# Editing a minibinder against an HMA domain

A glycine sits in a loop at the binding site of this HMA domain-containing protein from Synergistales. With no side chain in the way, its backbone lies open to a partner, amid aspartates, a tyrosine and a helical arginine.

Target sequence: MPETGKKGGKAIMPLLVFSVPDMSCQHCVKRIREALSRAGVEADVSLETKTITTSANDPELIVRILDDAGYDALRQ

Starting binder, 82 residues: SPSEEEVALLVEMARRAARIVAGAGAEGSSPREEAVRLLRRILERIGVPEELREHEVRQLIRFQDEERFIRFFLMVLEEWRQ

This is the structural model for those sequences.
């Protein structure tokens, strides 16, 4: 069960964080939230940090969802 | 709101802008400025609020692929064409 490539004592509940540089306004946030919702993905979308945080286990799916909505998502 | 005929014209104009952007190369070039001006007029006719037009232009002119450009444009069109 991989985590961050390190062996530690923390809980096994990984969160994926993506940077979304083009998330520049609340209109962008709305589009991104709607795209994730249509795909059934629960995520925290932060305009302040321009990030998406999710417990979903499929980072390539996240990138594809954002790409279809017109945004680049970069896994942190 | 634009008629169906106007929508078809606006989509055709957007494809022209997409081809200009794909062929322009350098940011700040004359063809790229032409595409920006065309896109502003298109977005105004769609009904995009003035305060959001520059945002939409910035997103559109970053696409290097016409199909991604048009997909994004059609999403914007559907958001505002009412």
């Amino acid at each position: 069960m991989p985590e961050t490539g390190k062996k530690g004592g923390k809980a096994i509940m990984p969160l994926l964080v993506f940077s979304v540089p083009d998330m520049s306004c609340q209109h962008c946030v709305k589009r991104i939230r709607e795209a994730l919702s249509r795909a059934g993905v629960e995520a925290d979308v932060s305009l302040e940090t321009k990030t998406i945080t999710t417990s979903a286990n499929d980072p390539e799916l996240i990138v594809r969802i954002l790409d279809d909505a017109g945004y680049d998502a970069l896994r942190q | 709101s634009p008629s169906e005929e106007e929508v078809a014209l606006l989509v055709e104009m957007a494809r022209r802008a997409a081809r200009i952007v794909a062929g322009a190369g350098a940011e700040g070039s004359s063809p790229r400025e032409e595409a920006v001006r065309l896109l502003r007029r298109i977005l105004e006719r769609i009904g995009v609020p003035e305060e959001l037009r520059e945002h939409e232009v910035r997103q559109l002119i970053r696409f290097q692929d016409e199909e991604r450009f048009i997909r994004f444009f059609l999403m914007v069109l559907e958001e505002w064409r009412q």

Every structure and outcome here is computed, reflecting a model's assessment of the interface rather than a measurement.

The glycine is target G70, and at the start the binder rests F63 and F72 against it. Binder E56 and E79 form salt bridges with target R31, while binder R62 and R68 pair with target D22 and D67, respectively. Each design edits the best binder so far, called the template, and edited positions always belong to the binder.

## L9A, H55W, M75R and V76I

What do L9A, H55W, M75R and V76I do to the starting binder? They reduce predicted binding, and the template stays.

H55, on helix 3, hydrogen-bonds to target S24 and lies against target C25 and C28, where tryptophan may be too bulky. M75, on helix 4, leans on target R31, which could repel an arginine. Both are inferences, since the edited binder has no reliable placement.

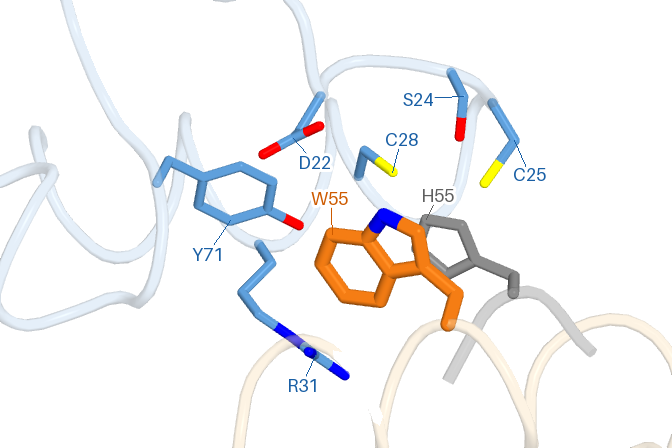
H55W near target S24, C25 and C28, with the old side chain gray, the new one orange and target residues blue. These views use one predicted model apiece and draw its polar contacts as dashes; the description keeps to bonds found in a majority of the models.

## L52Y, E56L and F63L

How does the binder fare with L52Y, E56L and F63L? It is a far poorer predicted binder, with an uncertain pose.

Leucine cannot replace the salt bridge from E56 to target R31, and at loop position 63 it offers target G70 no flat ring. Either loss could matter, as could enlarging L52, which only grazes target H27.

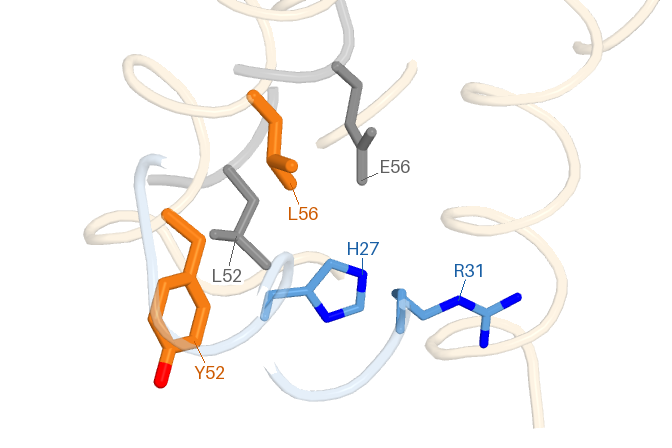
E56L and L52Y beside target H27 and R31.

## E5A, F63Y and W80Y

What follows from E5A, F63Y and W80Y? Predicted binding is improved, and this design becomes the template.

Where F63 simply rested on target G70, Y63 hydrogen-bonds to the backbone of target D67, D68 and G70. Y80 turns packing against target H27 into a hydrogen bond, while position 5 stays off the interface. Binder H55 shifts from target S24 and C25 to Y71, binder E56 gains a hydrogen bond to target H27, and binder R62 lets go of target D22. A hydroxyl plausibly suits the exposed backbone, though no edit is tested alone.

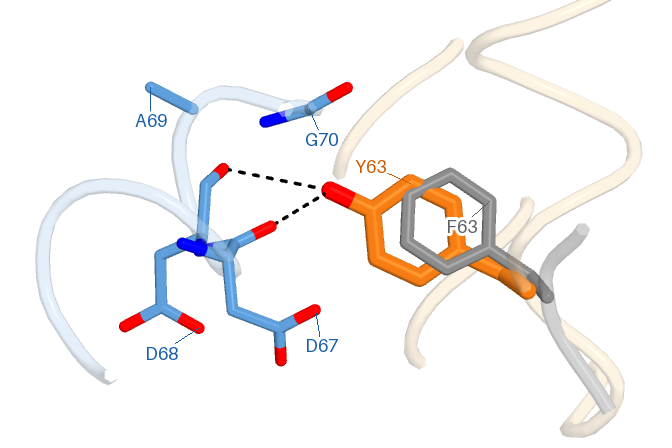
F63Y against target D67, D68, A69 and G70, with the old binder laid onto the new pose.

## L52Q, H55W and V76Y

Where do L52Q, H55W and V76Y lead? The calculation strongly disfavors them and settles on no clear pose.

In the template, L52 lies against target H27, and H55 touches target C28 and hydrogen-bonds to target Y71. Glutamine makes the first position polar, while large rings at 55 and at 76, near target R31, may crowd the interface.

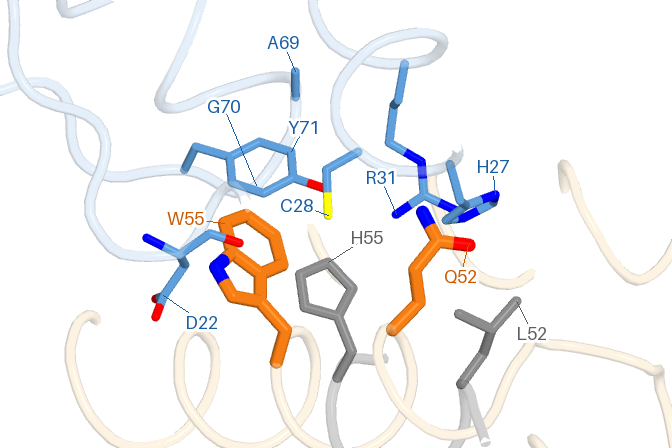
H55W and L52Q on the template's pose, near target H27, C28 and Y71.

## V21M, I46M and I61L

What about the hydrophobic exchanges V21M, I46M and I61L? They give a better predicted binder, and all are carried forward.

These positions lie on helices 1, 2 and 3, and none keeps contact with the target before or after. The contacts do not explain the gain, though altered packing within the binder is possible.

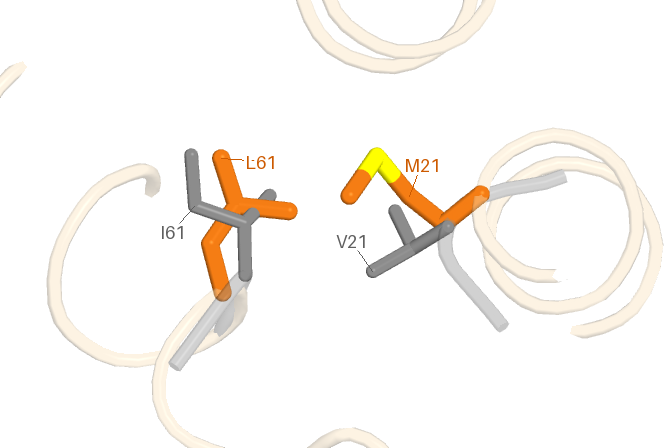
V21M and I61L, with no target residue close enough to draw.

## E56P, R62Y and R68Y

What happens when E56P, R62Y and R68Y replace charged side chains? Predicted binding is sharply reduced, and the binder's position becomes doubtful.

By now R62 forms salt bridges with target D67 and D72, and R68 with target D67 and D68. Tyrosine has no charge to offer this acidic patch. Proline removes the pairing of E56 with target R31 and may also distort helix 3.

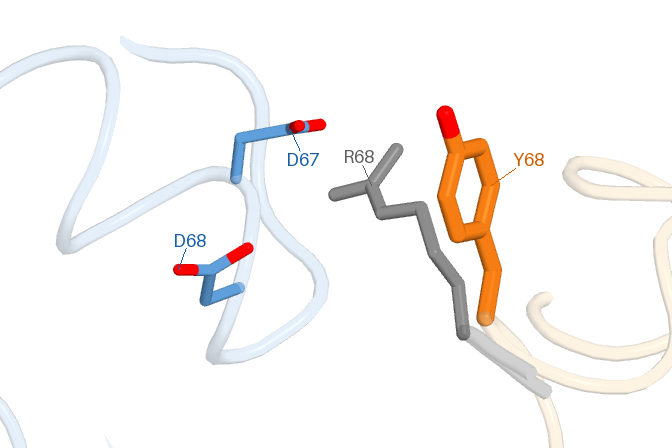
R68Y on the template's pose, beside target D67 and D68.

## Q59R, R62Y, Y63H and F72L

How are Q59R, R62Y, Y63H and F72L received? By the model, this design is far less likely to bind.

The original residues converge on target G70: Q59, R62 and Y63 hydrogen-bond to its backbone, and F72 covers it along with target A69. No dependable pose emerges, but changing them together probably spoils a close fit around the glycine.

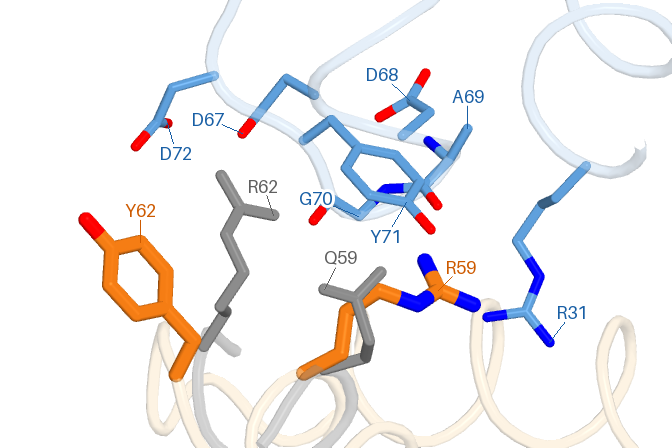
Q59R and R62Y on the template's pose, near target D67, G70, Y71 and D72.

## L52I, E56A, R68F and E79F

What is the effect of L52I, E56A, R68F and E79F? The predicted effect is strongly negative, with no trustworthy pose.

E56 and E79 reach target R31 from helices 3 and 4, and both lose their charge. So does R68, the partner of target D67 and D68. Nonpolar side chains seem poor substitutes here, although the change at 52, against target H27, may contribute.

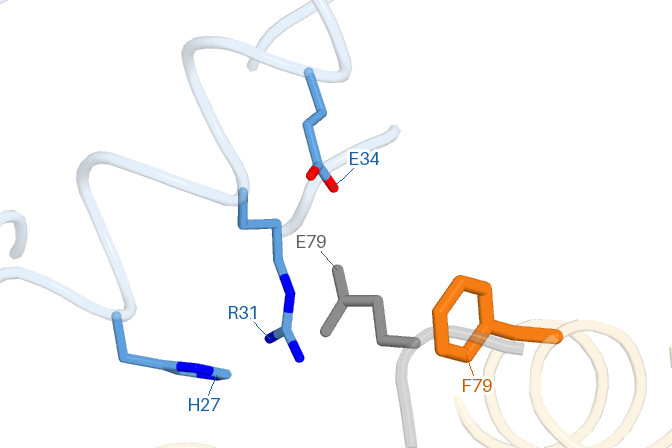
E79F on the template's pose, near target H27, R31 and E34.

## I20L, G23A, L60H and E66P

Which way do I20L, G23A, L60H and E66P move the prediction? The calculation favors them, and they join the template.

None has a lasting target contact in either form, so the contacts offer no explanation. Alanine generally suits a helix better than glycine, and proline may stiffen the start of helix 4, but these are conjectures.

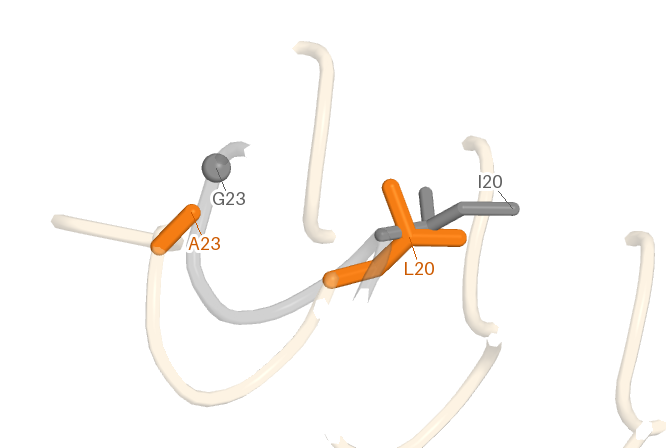
I20L and G23A, with no target residue near enough to show.

## Q59K, R62A and F72H

What comes of Q59K, R62A and F72H? The result is a much poorer predicted binder.

K59 keeps the contacts with target G70 and Y71 but loses glutamine's hydrogen bond to target R31. H72 still meets target G70 and adds a hydrogen bond to the backbone of target D67. A62, however, gives up all of arginine's contacts, including the salt bridges to target D67 and D72. Binder R68 switches from target D68 to D72, and hydrogen bonds from binder E56 to target H27 and from binder Y63 to target D67 disappear. Losing R62 is a plausible cause, but it is not isolated.

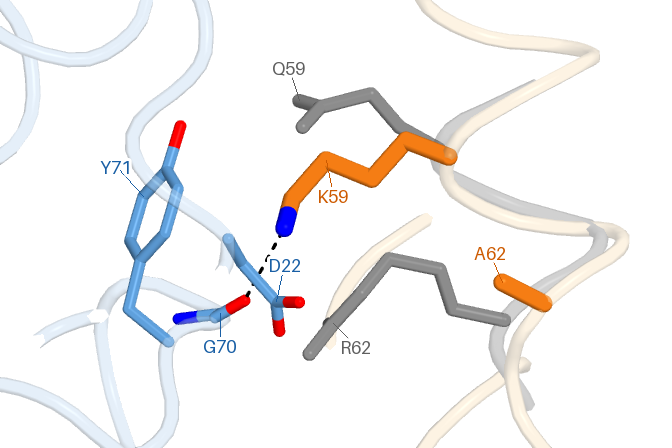
Q59K and R62A near target D22, G70 and Y71, with the old binder laid onto the new pose.

## L52K, Y63H and F72L

How does the template respond to L52K, Y63H and F72L? Predicted binding is greatly reduced, and the pose is unresolved.

Histidine is shorter than Y63 and may not reach the backbone of target D67 and G70. Leucine removes the ring covering target A69 and G70, while lysine brings a charge to where L52 meets target H27.

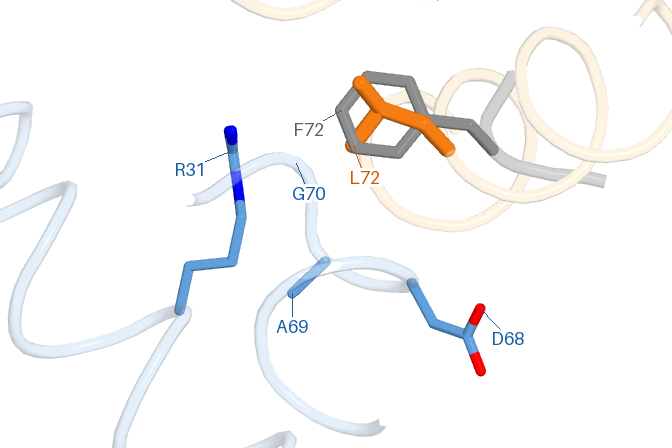
F72L near target R31, D68, A69 and G70.

## E56K, R62E and V76D

What if charges are rearranged through E56K, R62E and V76D? The model finds binding far less likely and cannot place the binder with confidence.

In the template's pose, K56 would face target R31, and E62 would face target D67 and D72, so attraction presumably becomes repulsion. An aspartate at 76, where valine brushes target R31, evidently does not compensate.

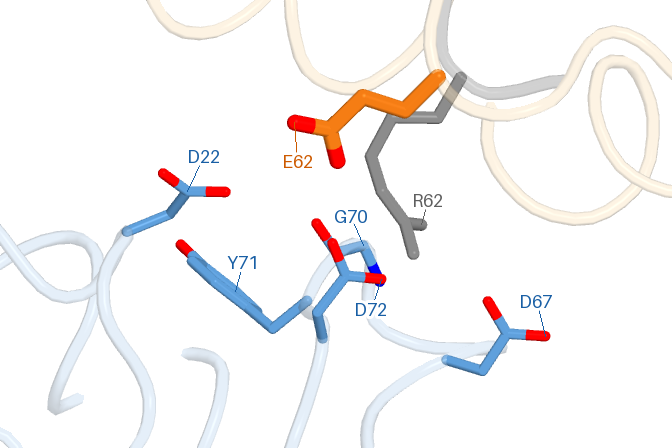
R62E on the template's pose, near target D67, G70, Y71 and D72.

## E56D, Y63I and R68A

And the smaller side chains of E56D, Y63I and R68A? They are heavily disfavored by the calculation, leaving the pose in doubt.

Isoleucine lacks the hydroxyl that Y63 offers the target backbone, and alanine cannot pair with target D67 or D68. Aspartate keeps the charge at 56 but may fall short of target H27 and R31.

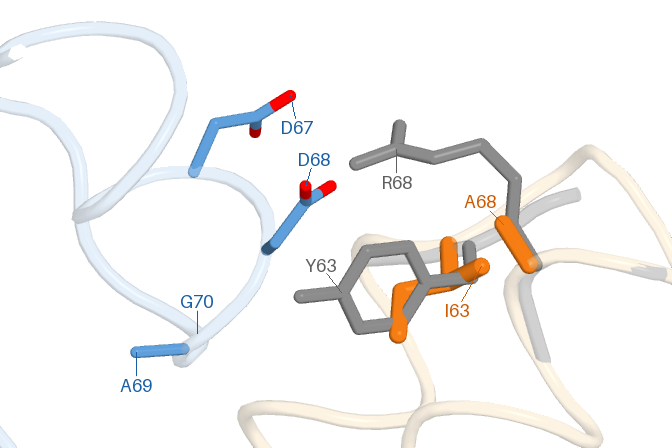
Y63I and R68A on the template's pose, beside target D67, D68 and G70.

## Q59N, Y63K and Y80N

What should we expect of Q59N, Y63K and Y80N? Their predicted effect is large and negative, and no firm pose is found.

Q59 hydrogen-bonds to both target R31 and the backbone of target G70, a span asparagine may not manage. The other edits remove the tyrosines that meet the target's backbone around G70 and its H27.

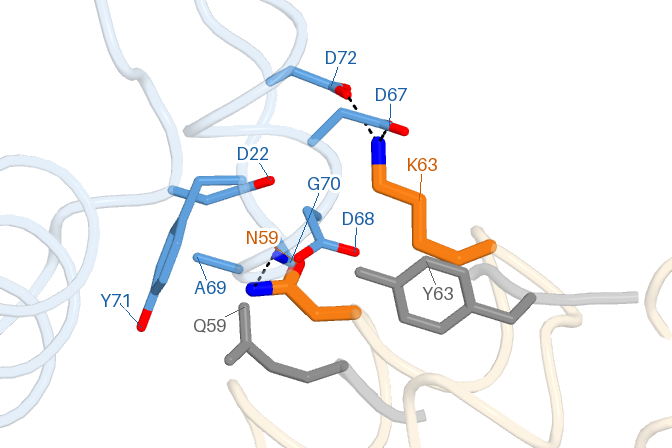
Q59N and Y63K near target D67, G70 and Y71.

## L52Y, R62K, R68H and E79D

How do L52Y, R62K, R68H and E79D compare with the template? They make a far poorer predicted binder, of uncertain placement.

Lysine keeps the charge of R62 but lacks the broad guanidinium group that engages target D67 and D72. Aspartate shortens the reach toward target R31. Shape may therefore matter alongside charge, though a mostly neutral histidine at 68 or a bulky ring at 52 could also be responsible.

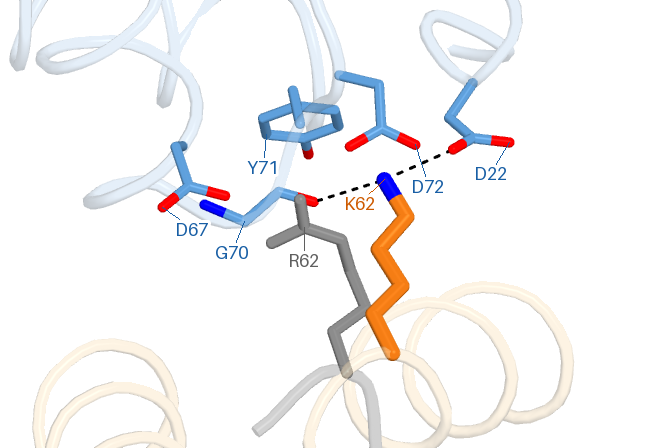
R62K near target D67, G70, Y71 and D72.

## L52W, V76M and E79F

What do the larger hydrophobic residues of L52W, V76M and E79F bring? Predicted binding is much reduced, with no convincing pose.

E79 sits near the like charge of target E34, but it also pairs with target R31. Phenylalanine removes both interactions, possibly a poor trade, and extra bulk at 52 and 76 may crowd target H27 and R31.

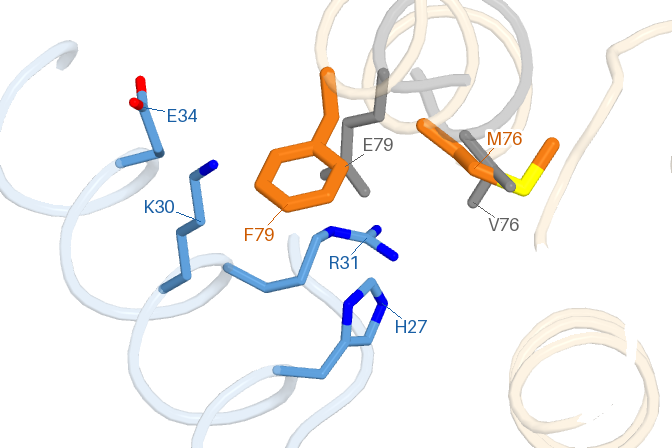
E79F and V76M near target H27, K30, R31 and E34.

## Y63H, M75D and E79W

Where do Y63H, M75D and E79W leave the binder? It is much less likely to bind, by the model, and its pose is unclear.

M75 lies against target R31 and A69. Aspartate might pair with that arginine, but it sacrifices the nonpolar contact, while the design also loses the E79 salt bridge and the Y63 hydroxyl.

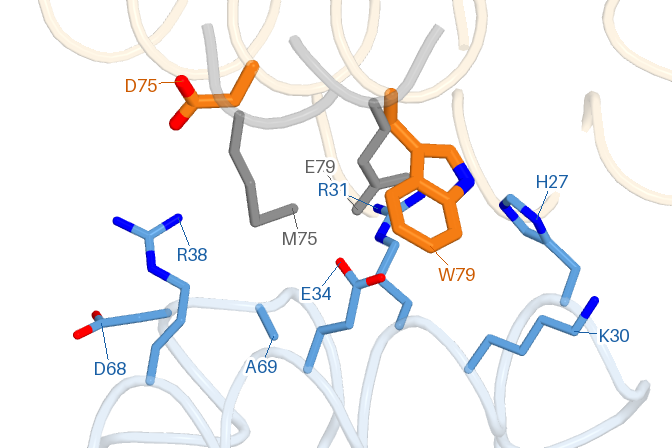
E79W and M75D near target R31, E34, R38 and A69.

## R62I and Y80F

What results from R62I and Y80F? The pair is strongly disfavored by the calculation, which yields no secure pose.

In this template Y80 rests against target H27, as phenylalanine could also do. Isoleucine cannot reproduce the salt bridges of R62 or its hydrogen bond to the backbone of target D67, making it the likelier cause, though an unproven one.

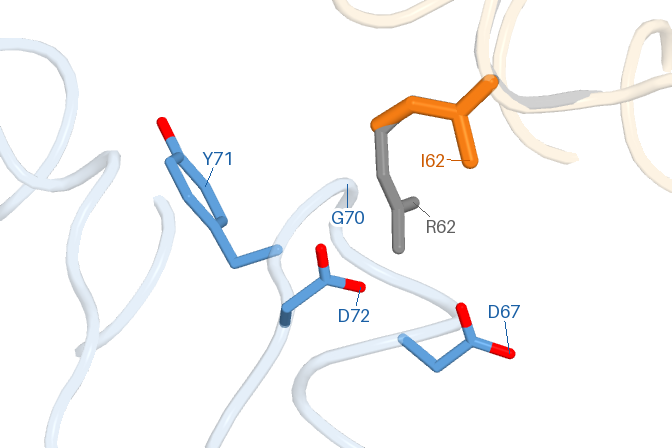
R62I on the template's pose, beside target D67, G70, Y71 and D72.

## R41E and H55K

How does the binder fare with R41E and H55K? Predicted binding is improved, and both edits are kept.

In the template, H55 only skims target H27, C28 and Y71. K55 hydrogen-bonds to target S24 and settles against target C28, suggesting that a slim, flexible donor suits this spot. Position 41, on helix 2, has no stable target contact either way, but its contribution cannot be separated.

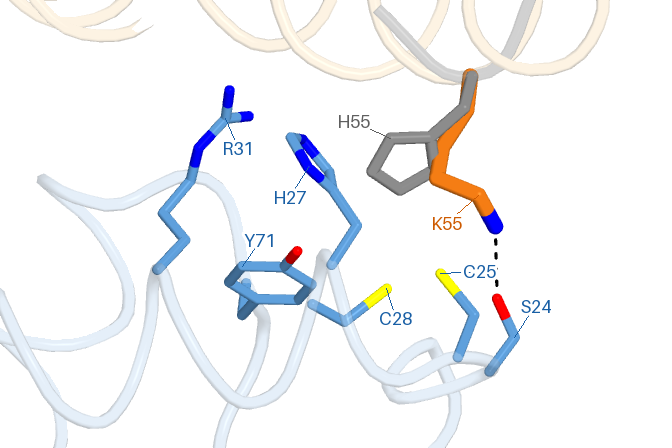
H55K beside target S24, C25, H27 and C28.

## What the predictions favor

The design with R41E and H55K is the best overall, and a far better predicted binder than the start. It also carries E5A, I20L, V21M, G23A, I46M, L60H, I61L, F63Y, E66P and W80Y.

Final sequence: SPSEAEVALLVEMARRAARLMAAAGAEGSSPREEAVRLLREILERMGVPEELREKEVRQHLRYQDPERFIRFFLMVLEEYRQ

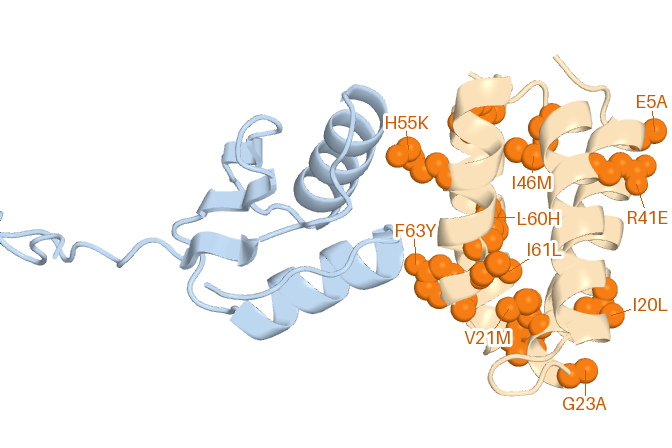
The whole final complex, with the target pale blue, the binder pale orange and side chains that differ from the start as orange spheres.

Around target G70, the predictions favor close packing and hydrogen bonds to the backbone. Binder Q59, R62 and Y63 supply the donors, and binder F72 supplies a flat ring. Target D67, D68 and D72 are matched by the binder's arginines at 62 and 68, while target R31 is met by glutamates at 56 and 79 and a nonpolar methionine at 75. Binder L52 and Y80 lie against target H27, and a lysine at 55 reaches target S24 and C28.

The predictions disfavor designs that remove or reverse those paired charges, shorten the side chains around the glycine, or put large rings at binder positions 52, 55 or 79. Because edits come in groups, these are patterns rather than verdicts on single residues. Designs that keep this network intact can still gain predicted binding, even through edits away from the interface.